Biochemist: Which surface of the target does this nanobody cover?

Structural biologist: An exposed stretch of β-strands and the neighbouring loops on a DUF302 domain-containing protein from Cyanophyceae. All structures and binding effects here are computed, with none tested experimentally.

Biochemist: The target sequence is: MATAILFCGTIATVNVPVAAQSSMTETGLIQVSSEFSVEETSDRLAALFAERRLNVFARIDHAQNAASVGKDLRPTTLFIFGNPAVGTPLMQCNQSVAIDLPQKMLVWQDADDQVWLTYNDPQYLNARHDLTGCEMVIDRIGQVLGDIAQQATQD

The starting nanobody is: QVQLQESGGGLVQAGSSLRLACAATGSGIRDFTMGWYRQAPGKQRGMVAIISITGRTKYADSVKGRFTISRDNAKNTVYLQMNSLKPEDTATYYCHALPRVQIGTSGGRIDYWGQGTQVTVSS

Predicted starting complex, target first:
Amino acid sequence: MATAILFCGTIATVNVPVAAQSSMTETGLIQVSSEFSVEETSDRLAALFAERRLNVFARIDHAQNAASVGKDLRPTTLFIFGNPAVGTPLMQCNQSVAIDLPQKMLVWQDADDQVWLTYNDPQYLNARHDLTGCEMVIDRIGQVLGDIAQQATQD
Amino acid sequence: QVQLQESGGGLVQAGSSLRLACAATGSGIRDFTMGWYRQAPGKQRGMVAIISITGRTKYADSVKGRFTISRDNAKNTVYLQMNSLKPEDTATYYCHALPRVQIGTSGGRIDYWGQGTQVTVSS
């Protein structure tokens, strides 16, 4: 009778819209492999932000910061970017999403020398902050971020 | 999910040629970066050749000018043409597939490997 408790969470509720593959959605990350170095990917990304009139609030070189305290880190550059026309509709839907704004894109090299452009899936923001009713805005943001990521990572 | 099966390995004399093939099943390879890696006994697995989704190639210095990677997305297959083989090319050769876009990874990456095919080059 007590052993049935371990089984109760697995049956019909697993196929709810949240998807049975919780490990796939729990990270909330989208990664796109780049054909270019971290430096070149970062320069392409910065140019795309300027072209699309997205403000870059910060460009953080985590590897340089690590070196300043005597530690090694493979190339890792964070962009914090956005504009109020994009972020405000999300915050009007649920103000708590502001903790995850402005949007961020990370350009980094893994241990196998593969370069990645990584960002938060807008659907992660929806799941975290319950942005019900803002699905069209979330989808549009996802499309824009995906297009930027593709253009920054390949010709 | 993709499964990768290598073929075309064997024992050959130095100076000979071999053509490796990697057949993919379960998914099309159009949006994958494909590659060949090799591992000799006691060594770490190392890159031999990579071909991107747009057809750009990269080679290890030790094989430039002798090896050619190609892809045929319609046949779901990647090839490695190996010319002017040397005893130093002796290794197990692995096909590798890396999806360009990965969603929901936990700070790692998702990639796929074949079982490997042995290439032995005798002097």

Numbering is sequential along each chain, without an antibody scheme. The first step is G108A+R109Q, in CDR3. The binder's Gly108 backbone hydrogen-bonds to target Gln31, while its Arg109 forms salt bridges with target Asp110 and Asp112 and rests against Trp116. Gain, loss or neutral?

Structural biologist: A large predicted loss. No reliable binding arrangement emerges. Removing a positive charge beside two aspartates is a plausible cause, but either edit could contribute.

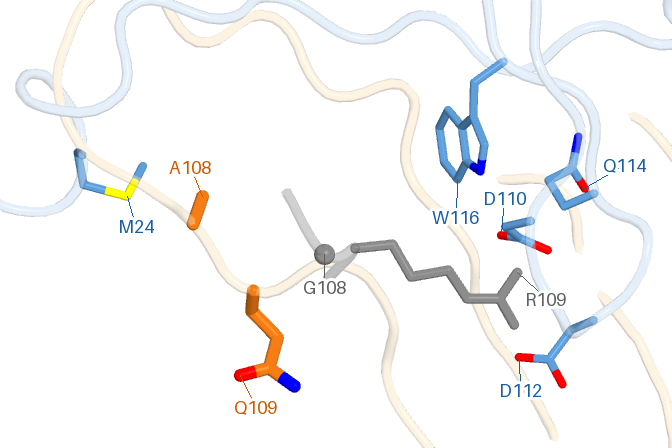
G108A+R109Q overlaid on the earlier pose near target Asp110, Asp112 and Trp116, with old side chains gray, new ones orange and target residues blue. Only one of the repeated predictions is pictured each time, with dashes for its possible hydrogen bonds; the description keeps to bonds found in a majority of the models.

Biochemist: Binder Ile103 lies against target Ile30. What affinity change is expected from I103R?

Structural biologist: An increase, making this the baseline. Arginine forms salt bridges with target Glu26 and Asp121, and the binder shifts, adding backbone hydrogen bonds to target Thr25 and Thr27 while losing one to Gln31. It probably exploits charges that isoleucine cannot.

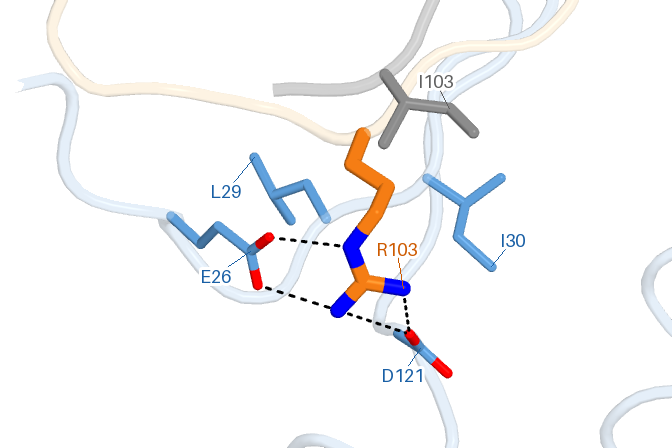
I103R with target Glu26, Ile30 and Asp121.

Biochemist: Binder Arg100 hydrogen-bonds to target Ser33, Thr153 and Gln154, and binder Gly104 to target Thr27 and Leu29. If I order R100H+G104P, should it bind better or worse?

Structural biologist: Better, by prediction, and both edits carry forward. Histidine keeps bonding to target Ser33, reaches Gln150 and touches Val32 and Gln154. Proline loses the backbone bond to target Leu29 but nestles against Leu29 and Gln31. Closer fit or a stiffer loop could explain the gain.

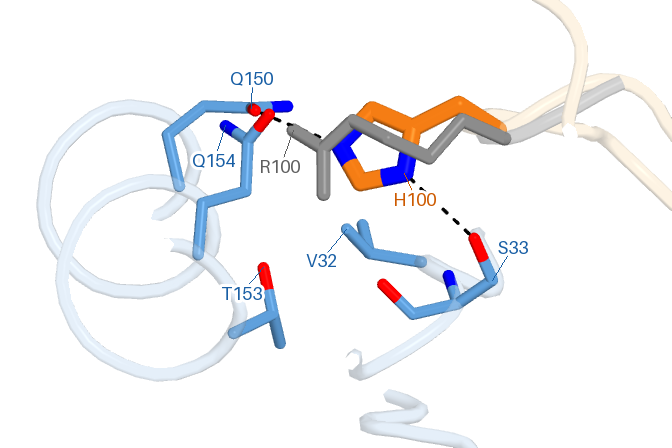
R100H with target Val32, Ser33, Gln150 and Gln154.

Biochemist: Binder Arg103 now touches target Glu26 and Ile30 and pairs with Asp121. I need at least baseline binding. Does R103Y clear that bar?

Structural biologist: No, it is predicted to fall short. Tyrosine retains only the Ile30 contact, suggesting that bulk cannot replace the salt bridge.

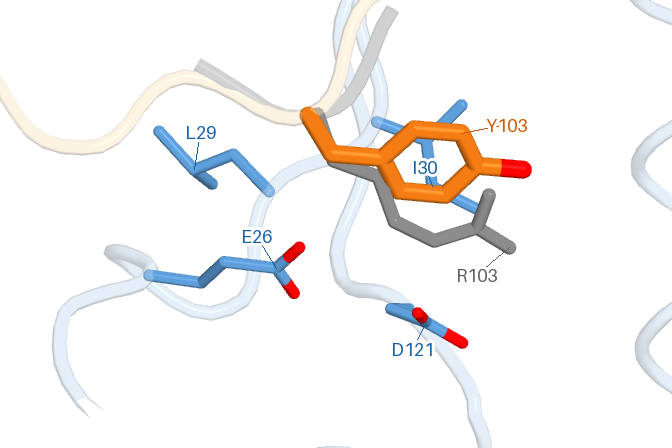
R103Y with target Glu26, Ile30 and Asp121.

Biochemist: Binder Leu98 touches target Gln114 and Trp116; binder Gln102 also touches that tryptophan and pairs with the target Gln31 backbone. Should L98R+Q102G be avoided?

Structural biologist: Yes, modelled binding drops sharply. Arginine keeps leucine's partners and hydrogen-bonds to Gln114, while glycine keeps the backbone pairing but loses Trp116. Lost packing and a floppier loop may be responsible, though the edits aren't separated.

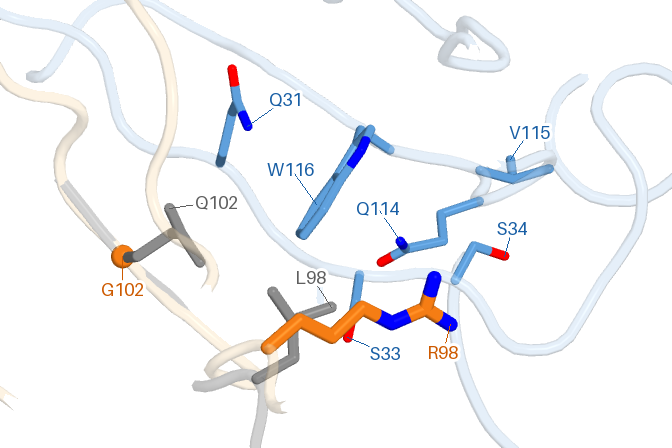
L98R+Q102G with target Gln31, Gln114 and Trp116.

Biochemist: R103I restores isoleucine in place of the arginine paired with target Asp121. How would you label it?

Structural biologist: A predicted loss. Isoleucine only grazes target Leu29 and Ile30, and binder Ser106 loses its backbone bond to target Thr25, as it does with tyrosine. Arginine seems to anchor the surrounding loop.

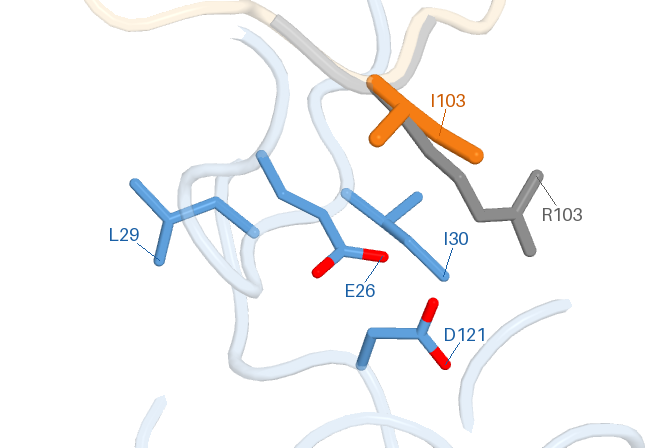
R103I with target Leu29, Ile30 and Asp121.

Biochemist: Binder Thr54, in CDR2, hydrogen-bonds to target Glu35, and binder Arg109 still bridges target Asp110 and Asp112. What is expected of T54S+R109Y?

Structural biologist: A large decrease in predicted affinity. Serine preserves the hydrogen bond, whereas tyrosine touches target Trp116 without either salt bridge. The missing charge is the likelier cause, though it isn't isolated.

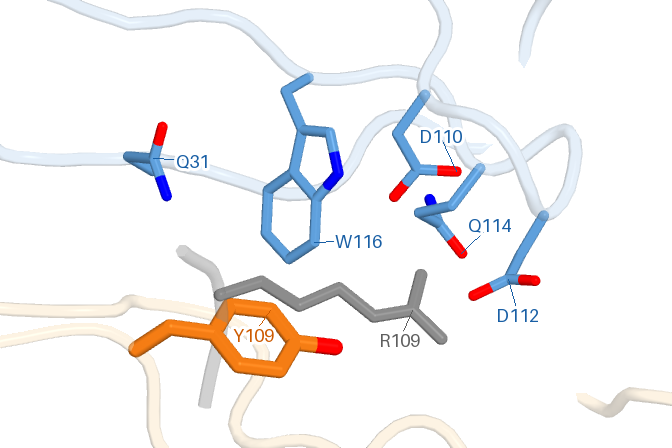
R109Y with target Asp110, Asp112 and Trp116.

Biochemist: T54G+H100R changes that same threonine and the histidine bonded to target Ser33 and Gln150. Is it worth ordering over the baseline?

Structural biologist: No, computed binding is worse. Glycine hardly reaches target Glu35. Arginine keeps the backbone pairing with target Ser33 and touches Gln154, but lacks histidine's side-chain hydrogen bonds. Either loss could matter.

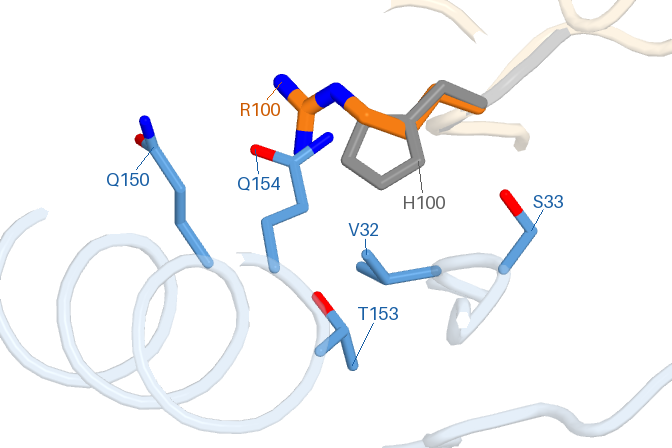
H100R with target Ser33, Gln150 and Gln154.

Biochemist: Binder Ser52 hydrogen-bonds to target Glu35, and binder Arg103 holds target Asp121. Does S52D+R103Q at least match the baseline?

Structural biologist: No, the prediction falls far short, leaving the binder's placement uncertain. Putting an acid beside Glu35 while removing a salt bridge may harm both sites.

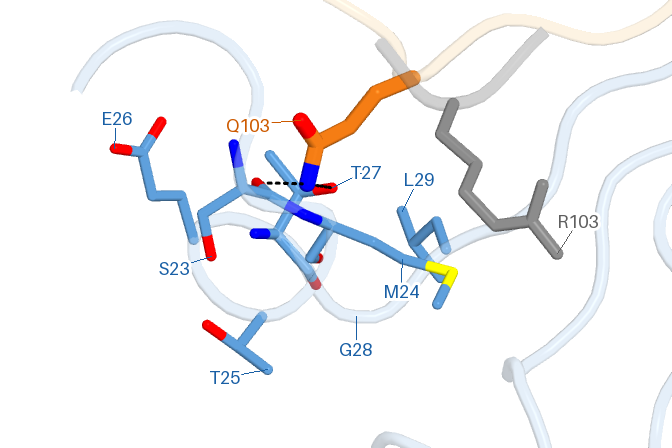
R103Q with target residues Ser23 through Leu29.

Biochemist: Binder Arg56 forms a salt bridge with target Glu35 and leans on Phe36; binder Arg109 holds its target aspartate pair. Should I steer clear of R56Y+R109L?

Structural biologist: Yes, expected binding is far weaker. There is no dependable structure to inspect, but removing two positive charges probably suits these acidic loops poorly.

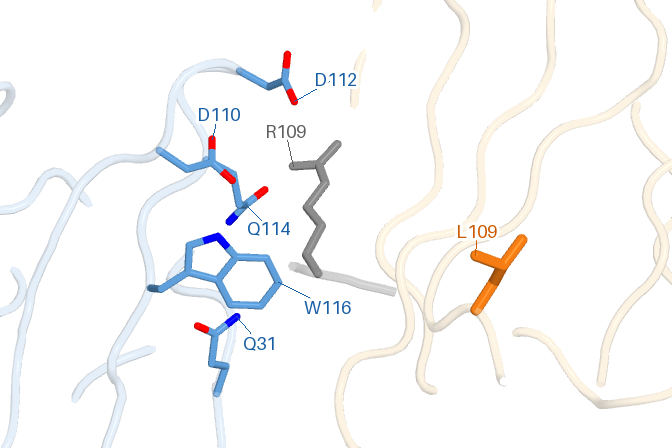
R109L overlaid on the earlier pose near target Asp110, Asp112 and Trp116.

Biochemist: L98T shortens the side chain lying against target Gln114 and Trp116. Gain, loss or neutral?

Structural biologist: A predicted gain, and it joins the baseline. Threonine keeps the Trp116 contact, although binder Arg109 loses its own. Binder Thr33 now hydrogen-bonds to target Ser33, and binder Tyr37 to the target Asp112 backbone. The smaller residue may let these neighbours settle closer.

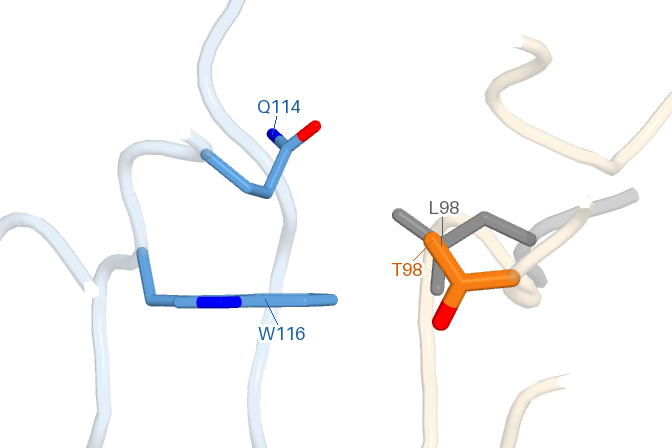
L98T with target Gln114 and Trp116.

Biochemist: Binder Pro104 sits against target Leu29 and Gln31, with its backbone bonded to Thr27. How should P104N change affinity?

Structural biologist: A decrease is predicted. Asparagine instead touches target Glu26 and bonds to the Gly28 and Leu29 backbones, while binder Ser106 releases target Thr25. The new bonds apparently don't make up for proline's packing and rigidity.

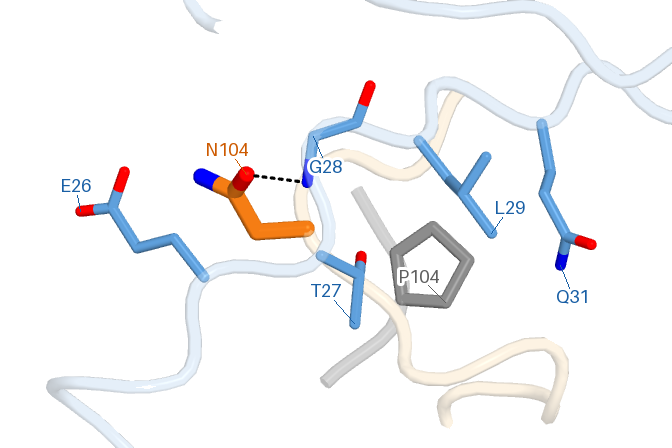
P104N with target Glu26, Gly28, Leu29 and Gln31.

Biochemist: Binder Ile50 just brushes target Asp112, Asp113 and Gln114, and binder Ser52 bonds to target Glu35. I'm considering ordering I50F+S52I. Better or worse?

Structural biologist: Worse, by prediction. Phenylalanine meets target Asp113 and Gln114, but isoleucine touches Glu35 without a hydrogen bond, and binder Arg45 loses its salt bridge to target Asp112. The polar losses may outweigh the added packing.

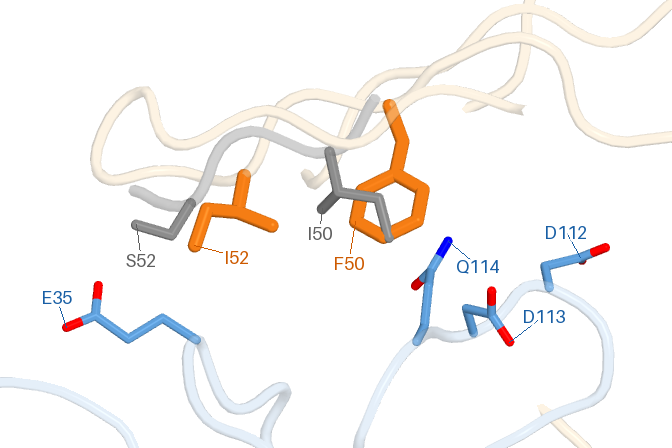
I50F+S52I with target Glu35, Asp113 and Gln114.

Biochemist: Binder Arg56 now pairs with target Asp155 and lies along Glu35 and Phe36. Does R56Y alone meet the baseline?

Structural biologist: No, predicted binding falls below it. Tyrosine retains only the Glu35 contact, so arginine's charge and reach both seem useful.

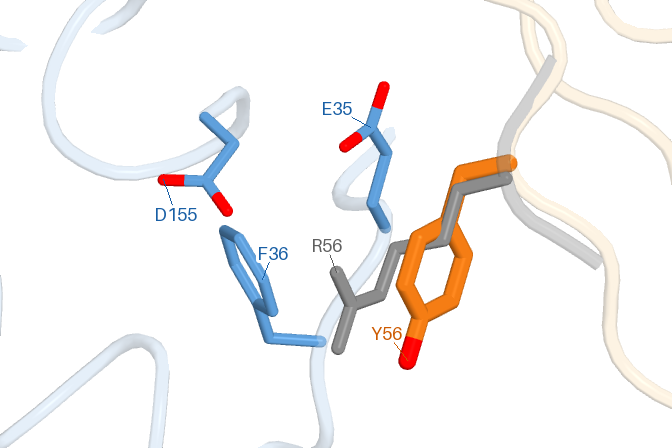
R56Y with target Glu35, Phe36 and Asp155.

Biochemist: Binder Gly107 has no consistent partner on the target. Should G107N be avoided?

Structural biologist: Not necessarily; it is predicted to be neutral, and the baseline stays. Asparagine skims target Met24, probably too lightly to matter. Binder His100 loses its bond to target Gln150 without evident cost.

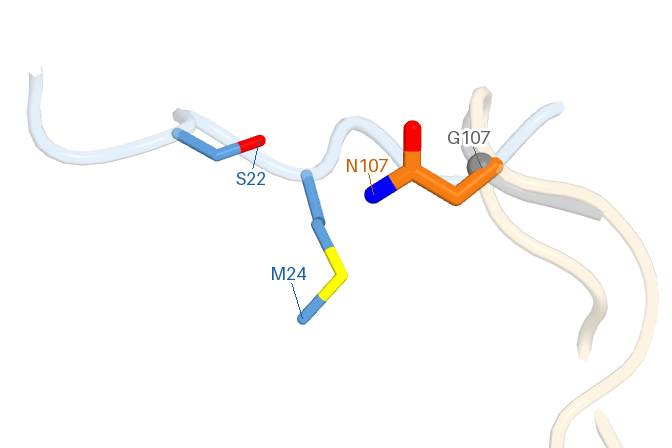
G107N with target Ser22 and Met24.

Biochemist: Binder Ile50 makes only glancing contact around target Asp113, as binder Pro99 does with target Trp116. Which label fits I50R+P99I?

Structural biologist: A large predicted loss, with no trustworthy placement. Those light contacts don't explain it; crowding or altered loop shape is possible.

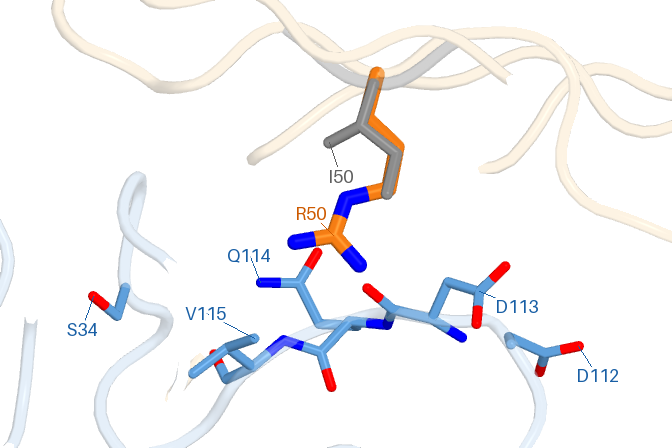
I50R overlaid on the earlier pose near target Asp112, Asp113 and Gln114.

Biochemist: T54D replaces the threonine hydrogen-bonded to target Glu35. What is the expected affinity change?

Structural biologist: A large computed decrease. Aspartate bonds to target Gln154 but puts negative charge beside Glu35, so repulsion probably dominates.

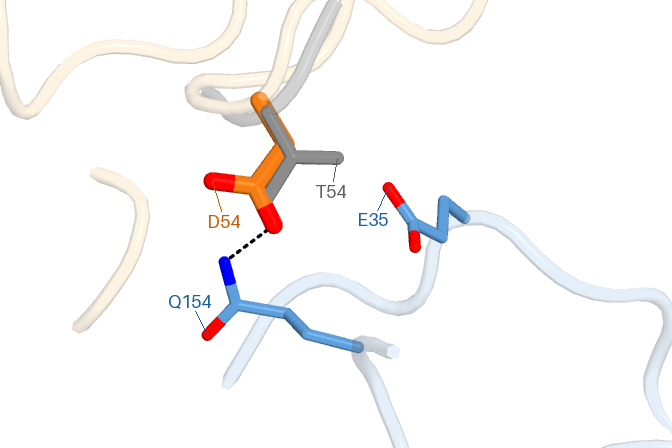
T54D with target Glu35 and Gln154.

Biochemist: Which design is best overall?

Structural biologist: The one carrying L98T+R100H+I103R+G104P, predicted to bind far better than the start, with a confidently modelled interface.

Its sequence is: QVQLQESGGGLVQAGSSLRLACAATGSGIRDFTMGWYRQAPGKQRGMVAIISITGRTKYADSVKGRFTISRDNAKNTVYLQMNSLKPEDTATYYCHATPHVQRPTSGGRIDYWGQGTQVTVSS

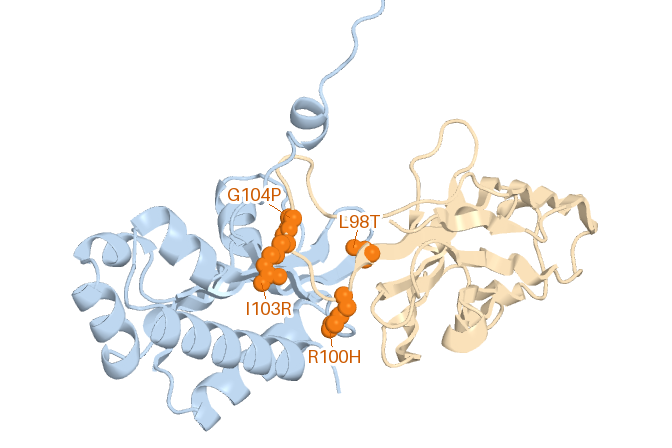
The whole final complex, with the target pale blue, the binder pale orange and side chains differing from the start as orange spheres.

Biochemist: What does this target want from a binder?

Structural biologist: The predictions favor a CDR3 whose backbone pairs with target Thr25, Thr27, Gln31 and Ser33, supported by a rigid Pro104 and probably a hydrogen-bonding His100 in the binder. Against target Trp116, they favor the binder's compact Thr98 and, less certainly, its Gln102.

Around that core, they favor binder arginines facing target acids: Arg103 at Asp121, Arg56 at Asp155 and, judging from paired edits only, Arg109 at Asp110 and Asp112. Small hydroxyl side chains at binder positions 52 and 54 suit target Glu35. They argue against placing acids beside that glutamate, swapping those arginines for uncharged residues, or trading polar contacts for hydrophobic bulk. Extra positive charge is no general remedy, since variants that include arginine at binder position 50 or 98 are predicted to fare far worse.